The target was small ribosomal subunit protein uS2c from Oltmannsiellopsis viridis.

Target sequence: MKVSIEEMVQVGMHFGHQSRKWNPKMAPFIYTERNGIHIIDLIQTHAYLKQVSQFLTESSAAGKTILFVGTKKQASGLIAKVALQCNSPYVNQRWLGGMLTNWKTIQTSIKKLNEFDYQEKTGGFDLLSKQEAAQARKEKARLQKYLGGMKHMTTIPDVVVIVGQPDELNAVAECRRLGIRSVTILDTDCDPSLADLFVPANDDSVASIQLILTEFLRSILNGQQMFSEKQQRGKKTA

Starting nanobody, numbered sequentially along the chain: QVQLVESGGGLVQPGRSLRLSCAASGYTGIILRMAWYRQAPGKQRELVASIYIFDITSYADSVKGRFTISRDNGKNTVYLQMNSLKPEDTAVYYCNVDGTDYWGQGTQVTVSS

Predicted complex (target, then binder):
């Protein structure tokens, strides 16, 4: 892991929420309070980030699917960009109830989105009336908005990365119900008892979120390289 | 192997500007982060500015509003535009890629009357 504490300080990773908004279960990860704001203990942040990085590398090296989730405005664009860079699925617009726990229904909607993509690519909308084409494009846009990041996901994920836990409690609940491992960025207003693996850190600063997601991306890319090499070596010896 | 070549330093009067550049070569993957560091005589090297793969930047408090980090998407080149230079900015400036242990020779910036 190549992230330094100096880097963490420069992006404001240590700045939590106002003291009155804290979750008391975050107490072990708070270093102090200054000017009414809790300061997160970056020595612990660094240690947890190292452990999470290793877990993500090992998961990717085993060929596991990692889903990125984050809909808050500070994270949603980054979530999509990071996920796409490592060919991973994402949800960055809105978590729809049942996205994982009702996966069979979601798969049907993904198939419909892929059918719309094929029709548009091949000119199939031109064979419809103006009204029918407009309705089809409207439904395609709706499906693309909510499911576009999942359109190549064929099974439920093995790991879910969550940014902005208070905004993603439905995703958290679905992971817990299905026994799916999760990785969460925990700011001072988050509940660590709902998390599996986590990094205690500022989740409101775009720069803080990007530093953490960049390290996650590095870890996943390393694991994907290991997985690819293992598959090639197996082909040679088989 | 990674090679880093910094350039653009010089001797300037306070209030003037310089633009540093750094070309990275030999990197065999996606560069996720590029950064500028500086080291003044008798002091430890400090982080000045970072730019990440999606062009989000961060700055040390001492340079915010005066320095701008940027990159050329096609060339693995990072720049540091330094405006309103102060004597306290006098240092050797180094670039870095992905927090690696590879460092170039650096480029000297001297700000004095």
């Amino acid at each position: 892991m190549k992230v330094s504490i100096e880097e963490m300080v420069q992006v404001g990773m240590h700045f939590g929420h106002q003291s009155r908004k804290w979750n008391p279960k975050m107490a072990p990860f708070i270093y102090t309070e200054r000017n009414g704001i809790h300061i997160i203990d970056l020595i612990q942040t660094h240690a947890y980030l190292k452990q999470v990085s290793q877990f993500l590398t090992e998961s990717s090296a085993a060929g596991k699917t990692i889903l990125f989730v984050g809909t808050k405005k500070q994270a949603s664009g980054l979530i999509a960009k990071v996920a796409l860079q490592c060919n991973s699925p994402y949800v960055n617009q809105r978590w729809l109830g049942g996205m994982l726990t009702n996966w069979k229904t979601i798969q049907t909607s993904i198939k419909k989105l892929n059918e719309f993509d094929y029709q548009e690519k091949t000119g199939g909308f031109d064979l419809l009336s103006k009204q029918e084409a407009a309705q089809a494009r409207k439904e395609k846009a709706r499906l693309q908005k909510y499911l576009g990041g999942m359109k190549h996901m064929t099974t439920i994920p093995d790991v879910v990365v969550i940014v902005g836990q208070p905004d993603e409690l439905n995703a958290v609940a679905e992971c817990r119900r299905l026994g799916i491992r999760s990785v969460t960025i925990l700011d001072t207003d988050c509940d660590p008892s709902l998390a599996d693996l986590f990094v205690p850190a500022n989740d409101d600063s775009v720069a803080s979120i990007q530093l953490i997601l960049t390290e996650f991306l590095r870890s996943i890319l390393n694991g994907q390289q290991m997985f690819s090499e293992k598959q090639q070596r197996g082909k040679k010896t088989a | 192997q990674v090679q880093l070549v910094e350039s653009g330093g010089g001797l300037v009067q306070p209030g003037r500007s310089l633009r540093l550049s750094c070309a990275a070569s030999g990197y065999t993957g996606i560069i996720l982060r590029m950064a500028w560091y500086r080291q003044a005589p008798g002091k430890q090297r400090e982080l000045v500015a970072s730019i990440y793969i999606f062009d989000i930047t961060s700055y040390a408090d001492s340079v915010k509003g005066r320095f701008t980090i940027s990159r050329d998407n096609g060339k693995n080149t990072v720049y540091l535009q330094m405006n309103s230079l102060k004597p306290e900015d006098t240092a050797v400036y180094y670039c870095n890629v992905d927090g690696t242990d590879y460092w170039g020779q650096g480029t000297q910036v001297t700000v004095s009357s």

All structures and binding effects described here were predicted, not measured.

## Design 1: Position 29

The first substitution changed the binder's glycine 29 to lysine, at a CDR1 position with no consistent target contact. The design came out ahead in the prediction and became the current lead. Lys29 only grazed the target's Asn222, too little contact to explain the gain.

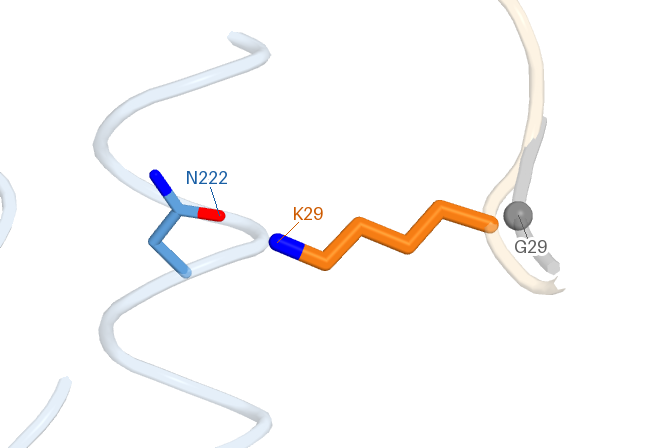
Glycine 29 to lysine beside target Asn222, with the old side chain gray, the new one orange and target residues blue. In every panel, a dashed line is a polar contact in that particular model; the text follows the consensus of the predictions, so the two can differ.

## Design 2: Position 56

In CDR2, isoleucine 56 to leucine replaced a side chain resting against the target's Leu78, Ala207 and Gln210. This was predicted to impair binding. Leu56 gave up Leu78 and reached target Val11 and Leu211, while neighboring binder residues both gained and lost contacts. Moving the side-chain branch apparently altered the fit, but the contacts showed no clear cause for the loss.

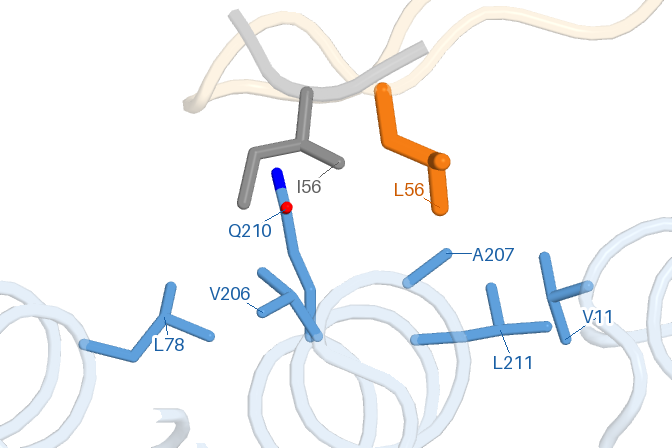
Isoleucine 56 to leucine among target Val11, Leu78, Ala207, Gln210 and Leu211.

## Design 3: Positions 30, 57 and 100

This design combined isoleucine 30 to valine, threonine 57 to phenylalanine and threonine 100 to serine. Ile30 had brushed the target's Gln85 and Leu221, and neither threonine had a lasting contact. The combination came out behind in the prediction. The shorter Val30 no longer reached Leu221, and the other new residues stayed clear of the target. Lost reach may have mattered, although no substitution was isolated.

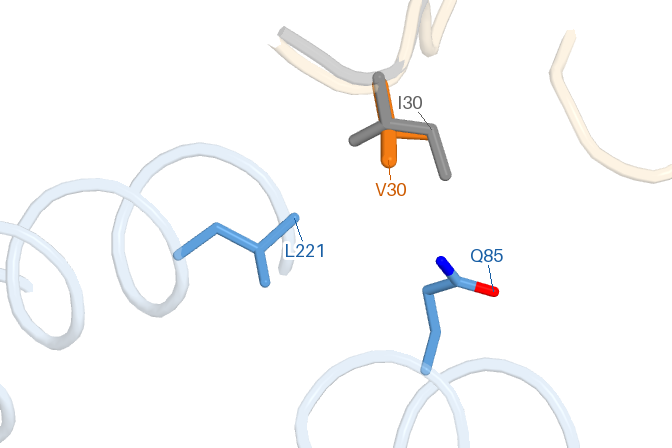
Isoleucine 30 to valine beside target Gln85 and Leu221.

## Design 4: Positions 32, 56 and 58

The substitutions were leucine 32 to phenylalanine, isoleucine 56 to threonine and serine 58 to threonine. On the target, Leu32 had lain against Thr214, Leu217 and Arg218, Ile56 against Leu78, Ala207 and Gln210, and Ser58 loosely near Gln10 and Val11.

Together they were predicted to impair binding. Phe32 added target Leu221, and Thr56 and Thr58 hydrogen-bonded to Gln210 and Gln10, respectively. However, Thr56 lost Leu78, and the binder's Tyr52 and Ile53 also shed contacts. The new polar bonds may not have repaid the lost packing.

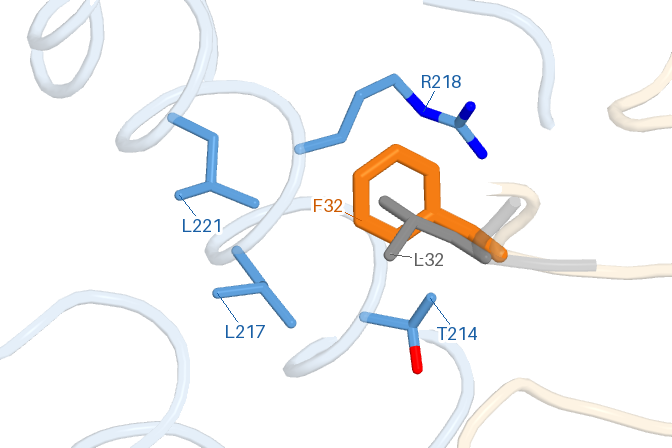
Leucine 32 to phenylalanine against target Thr214, Leu217, Arg218 and Leu221.

## Design 5: Positions 30, 56 and 99

Here isoleucine 30 to leucine and isoleucine 56 to leucine accompanied glycine 99 to lysine in CDR3. Ile30 had skimmed the target's Gln85 and Leu221, Ile56 had met Leu78, Ala207 and Gln210, and Gly99 had just reached Lys2. In the prediction this design came out ahead, becoming the current lead.

The binder shifted its pose. Leu30 settled against Gln85 and Leu221, while Leu56 contacted target Val11, Ala207, Gln210 and Leu211 and made a backbone hydrogen bond to Gln210. Lys99 lay along target Lys2, hydrogen-bonded to its backbone and formed a salt bridge with Glu7. Since Leu56 alone had been unfavorable, the gain probably came from the other substitutions or from the new pose they shared.

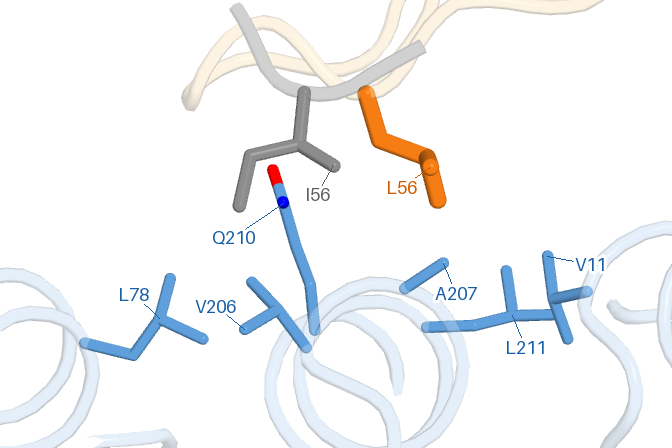
Isoleucine 56 to leucine surrounded by target Val11, Leu78, Ala207, Gln210 and Leu211.

## Design 6: Positions 33, 55 and 58

Next came arginine 33 to leucine, aspartate 55 to glycine and serine 58 to isoleucine. Arg33 had formed a salt bridge with the target's Glu7, Asp55 had grazed Gln210, and Ser58 had hydrogen-bonded to Gln10. The set was predicted to improve binding and was carried forward as the current lead.

Leu33 made no regular contact, Gly55 formed a backbone hydrogen bond to Gln210, and Ile58 rested against Glu7 and Gln10. The binder's Lys99 already paired with Glu7, perhaps making Arg33 dispensable. Glycine may have eased the loop's backbone into place, and isoleucine could cover the carbon stems of polar target side chains.

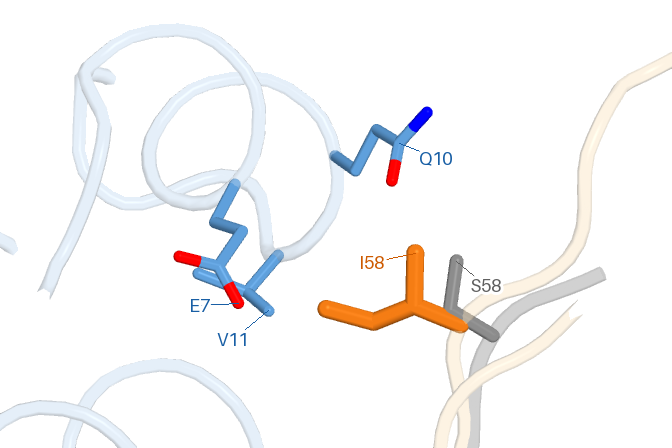
Serine 58 to isoleucine beside target Glu7, Gln10 and Val11.

## Design 7: Positions 30, 52 and 59

This design made leucine 30 to tyrosine, tyrosine 52 to glycine and tyrosine 59 to asparagine substitutions. Leu30 had contacted the target's Gln85 and Leu221, and Tyr59 had brushed Gln10. Tyr52 had hydrogen-bonded to Glu7 while leaning on Leu211 and Thr214. The design fell far behind in the prediction, and could not be placed reliably on the target. Removing both the ring and hydroxyl of Tyr52 was a plausible cause, though the bulkier Tyr30 could also have interfered.

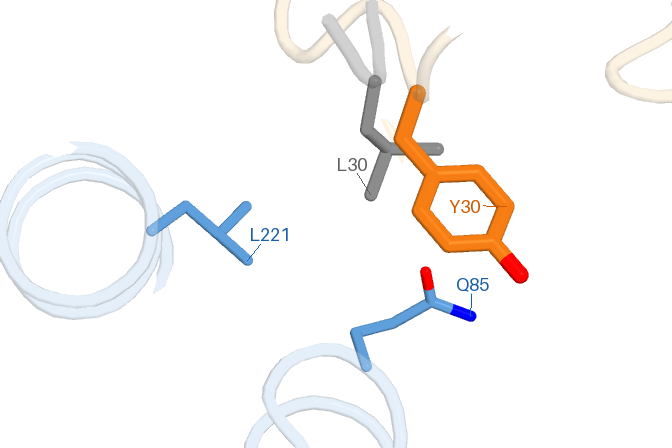
Leucine 30 to tyrosine near target Gln85 and Leu221, overlaid on the earlier pose.

## Design 8: Positions 53, 56 and 98

Isoleucine 53 to valine was joined by leucine 56 to phenylalanine and aspartate 98 to phenylalanine. Leu56 had nestled among the target's Val11, Ala207, Gln210 and Leu211. Ile53 had only skimmed Gln85 and Thr214, and Asp98 had grazed Lys2. These changes were predicted to impair binding severely. No dependable pose emerged, so the idea that a rigid ring overfilled the space at 56 remained conjecture.

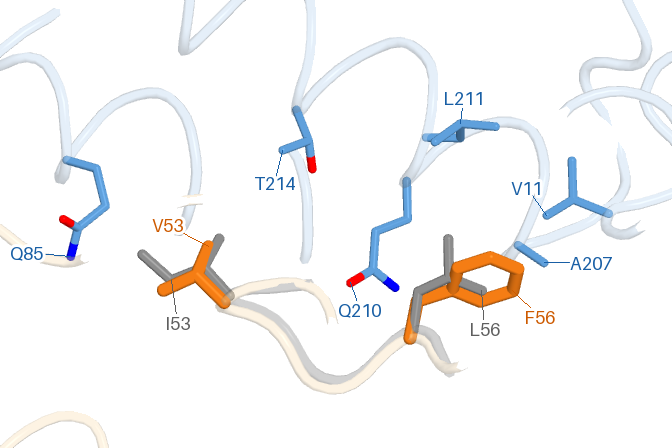
Leucine 56 to phenylalanine and isoleucine 53 to valine, overlaid on the earlier pose near target Val11, Gln85, Ala207, Gln210, Leu211 and Thr214.

## Design 9: Position 56

A single substitution, leucine 56 to glycine, removed the side chain lying among the target's Val11, Ala207, Gln210 and Leu211. The prediction put it far behind the current lead. The backbone hydrogen bond to Gln210 survived, but all the residue's packing vanished, suggesting that this largely nonpolar patch needed to be filled.

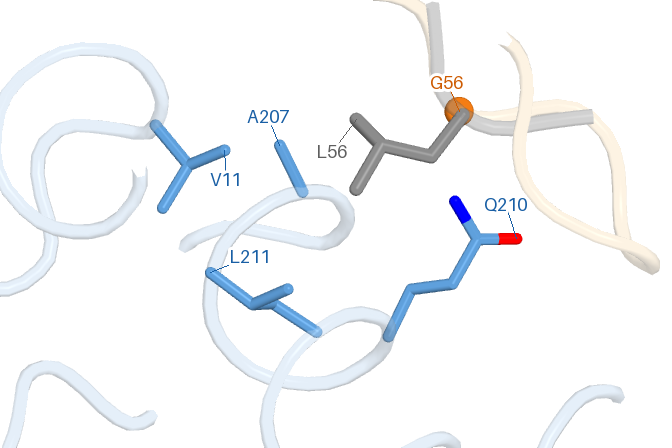
Leucine 56 to glycine among target Val11, Ala207, Gln210 and Leu211.

## Design 10: Position 29

Lysine 29 to arginine kept the positive charge on a residue that had just reached the target's Asn222. Predicted binding was essentially unchanged, and the current lead kept its lysine. Arg29 hydrogen-bonded to target Asn222 and Gln225, but such bonds at an interface's edge may merely have replaced bonds to water.

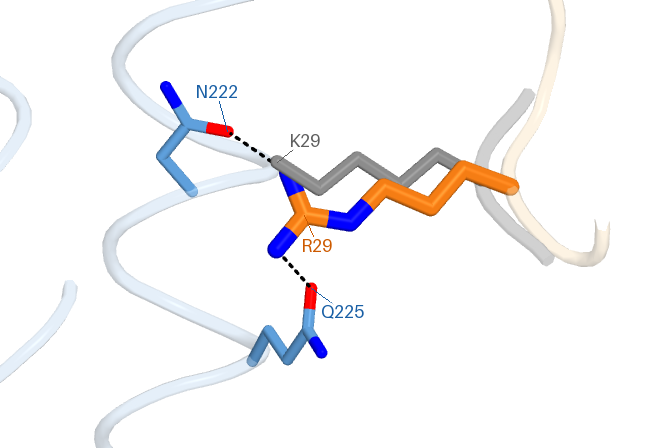
Lysine 29 to arginine beside target Asn222 and Gln225.

## Design 11: Positions 32, 54 and 59

The substitutions were leucine 32 to proline, phenylalanine 54 to isoleucine and tyrosine 59 to threonine. Leu32 had covered the target's Thr214, Leu217 and Arg218, and Tyr59 had brushed Gln10. Phe54 had spanned Leu78, Lys81, Val82, Gln85, Gln210 and Leu217.

A large impairment of binding was predicted. Pro32 retained only Arg218, and Thr59 lost touch with the target. Ile54 made backbone hydrogen bonds to Lys81 and Gln210 but packed only against Val82 and Gln210. The binder's Gly55 and Leu56 also lost their bonds to Gln210. Reduced hydrophobic coverage probably contributed, and proline may have distorted CDR1.

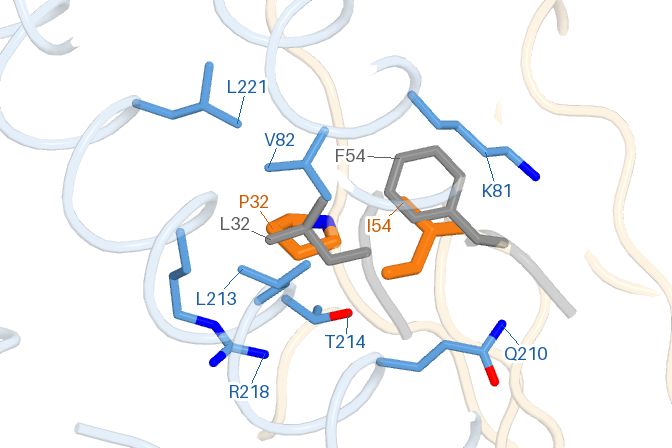
Phenylalanine 54 to isoleucine and leucine 32 to proline near target Lys81, Val82, Gln210, Thr214 and Arg218.

## Design 12: Position 59

Tyrosine 59 to lysine replaced a CDR2 ring in glancing contact with the target's Gln10. The design came out level in the prediction and was not adopted. Lys59 approached Gln10 just as loosely, suggesting that this position contributed little.

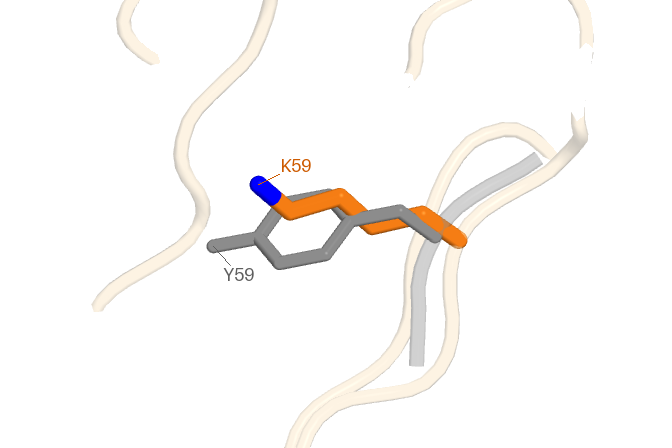
Tyrosine 59 to lysine, with no target residue near enough to be drawn.

## Design 13: Positions 30, 32 and 99

This design combined leucine 30 to valine, leucine 32 to valine and lysine 99 to arginine. On the target, Leu30 had met Gln85 and Leu221, Leu32 had met Thr214, Leu217 and Arg218, and Lys99 had engaged Lys2 and Glu7. It came out behind in the prediction.

Val32 kept its partners, but Val30 lost Leu221. Arg99 added contacts with target Met1 and Val3 and a salt bridge to Glu215, yet approached the like-charged Arg218. The binder's Tyr52 switched its hydrogen bond from Glu7 to Glu215, and Gly55 lost its bond to Gln210. Repulsion and poorer packing may have outweighed the additions.

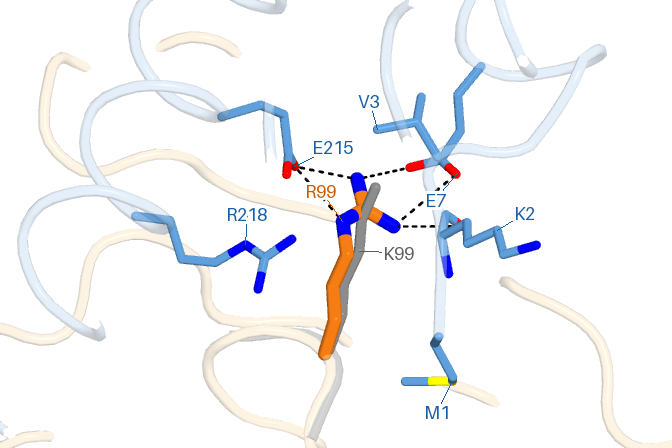
Lysine 99 to arginine near target Met1, Lys2, Val3, Glu7, Glu215 and Arg218, with the old binder overlaid on the new pose.

## Design 14: Positions 30, 53 and 58

Leucine 30 to isoleucine accompanied isoleucine 53 to tyrosine and isoleucine 58 to serine. Leu30 had rested on the target's Gln85 and Leu221, Ile53 had skimmed Gln85 and Thr214, and Ile58 had covered Glu7 and Gln10. The combination was predicted to impair binding greatly. Ile30 kept its partners, Tyr53 lay against Gln85 and hydrogen-bonded to it, and Ser58 traded packing for a hydrogen bond to Gln10. That trade may have been costly, but the contacts did not explain so large a loss.

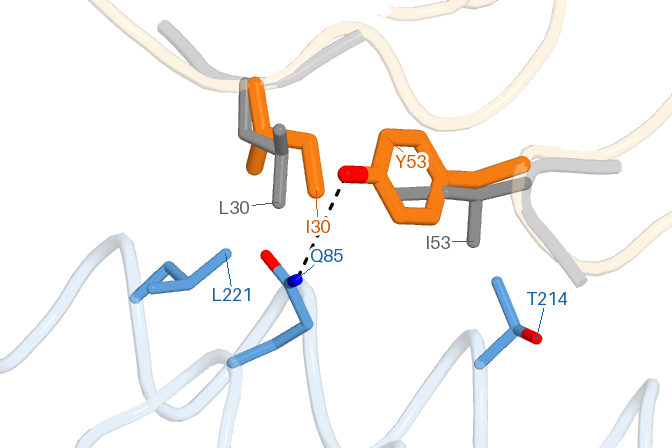
Leucine 30 to isoleucine and isoleucine 53 to tyrosine near target Gln85, Thr214 and Leu221.

## What the predictions favored

Design 6 was the best overall, far ahead of the start in the prediction and with a confidently modelled interface. It carried Lys29, Leu30, Leu33, Gly55, Leu56, Ile58 and Lys99.

Final sequence: QVQLVESGGGLVQPGRSLRLSCAASGYTKLILLMAWYRQAPGKQRELVASIYIFGLTIYADSVKGRFTISRDNGKNTVYLQMNSLKPEDTAVYYCNVDKTDYWGQGTQVTVSS

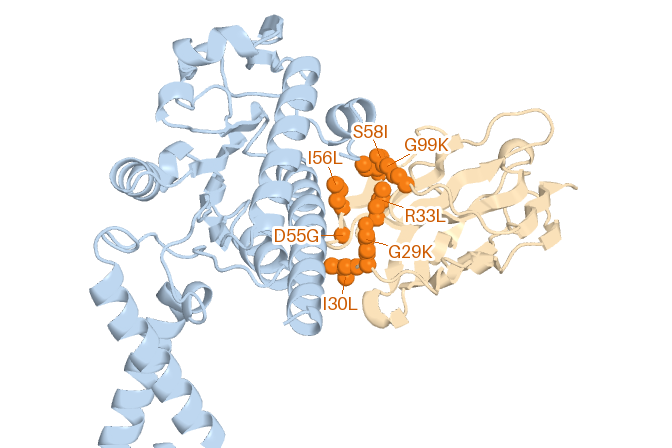
The final complex, with the target pale blue, the binder pale orange and side chains that differ from the start as orange spheres.

The predictions favored hydrophobic coverage of the target's helices, chiefly by CDR2. The clearest need was a medium aliphatic side chain at binder position 56, facing target Val11, Ala207 and Leu211. Evidence from combined substitutions also supported a broad ring at 54 and a tyrosine at 52 that both packed and bonded to target Glu7. It favored isoleucine at 58 and leucines at 30 and 32, the latter pair covering the target from Thr214 to Leu221.

The favored polar contacts were backbone bonds from binder positions 55 and 56 to target Gln210, and a lysine at 99 pairing with target Glu7. Position 29 did better with lysine or arginine than with glycine, while 59 accepted tyrosine or lysine. The predictions argued against stripping the side chain at 56 and, less directly, against shrinking 30, 52 or 54, placing proline at 32, crowding target Arg218 with positive charge, or trading packing for extra hydrogen bonds.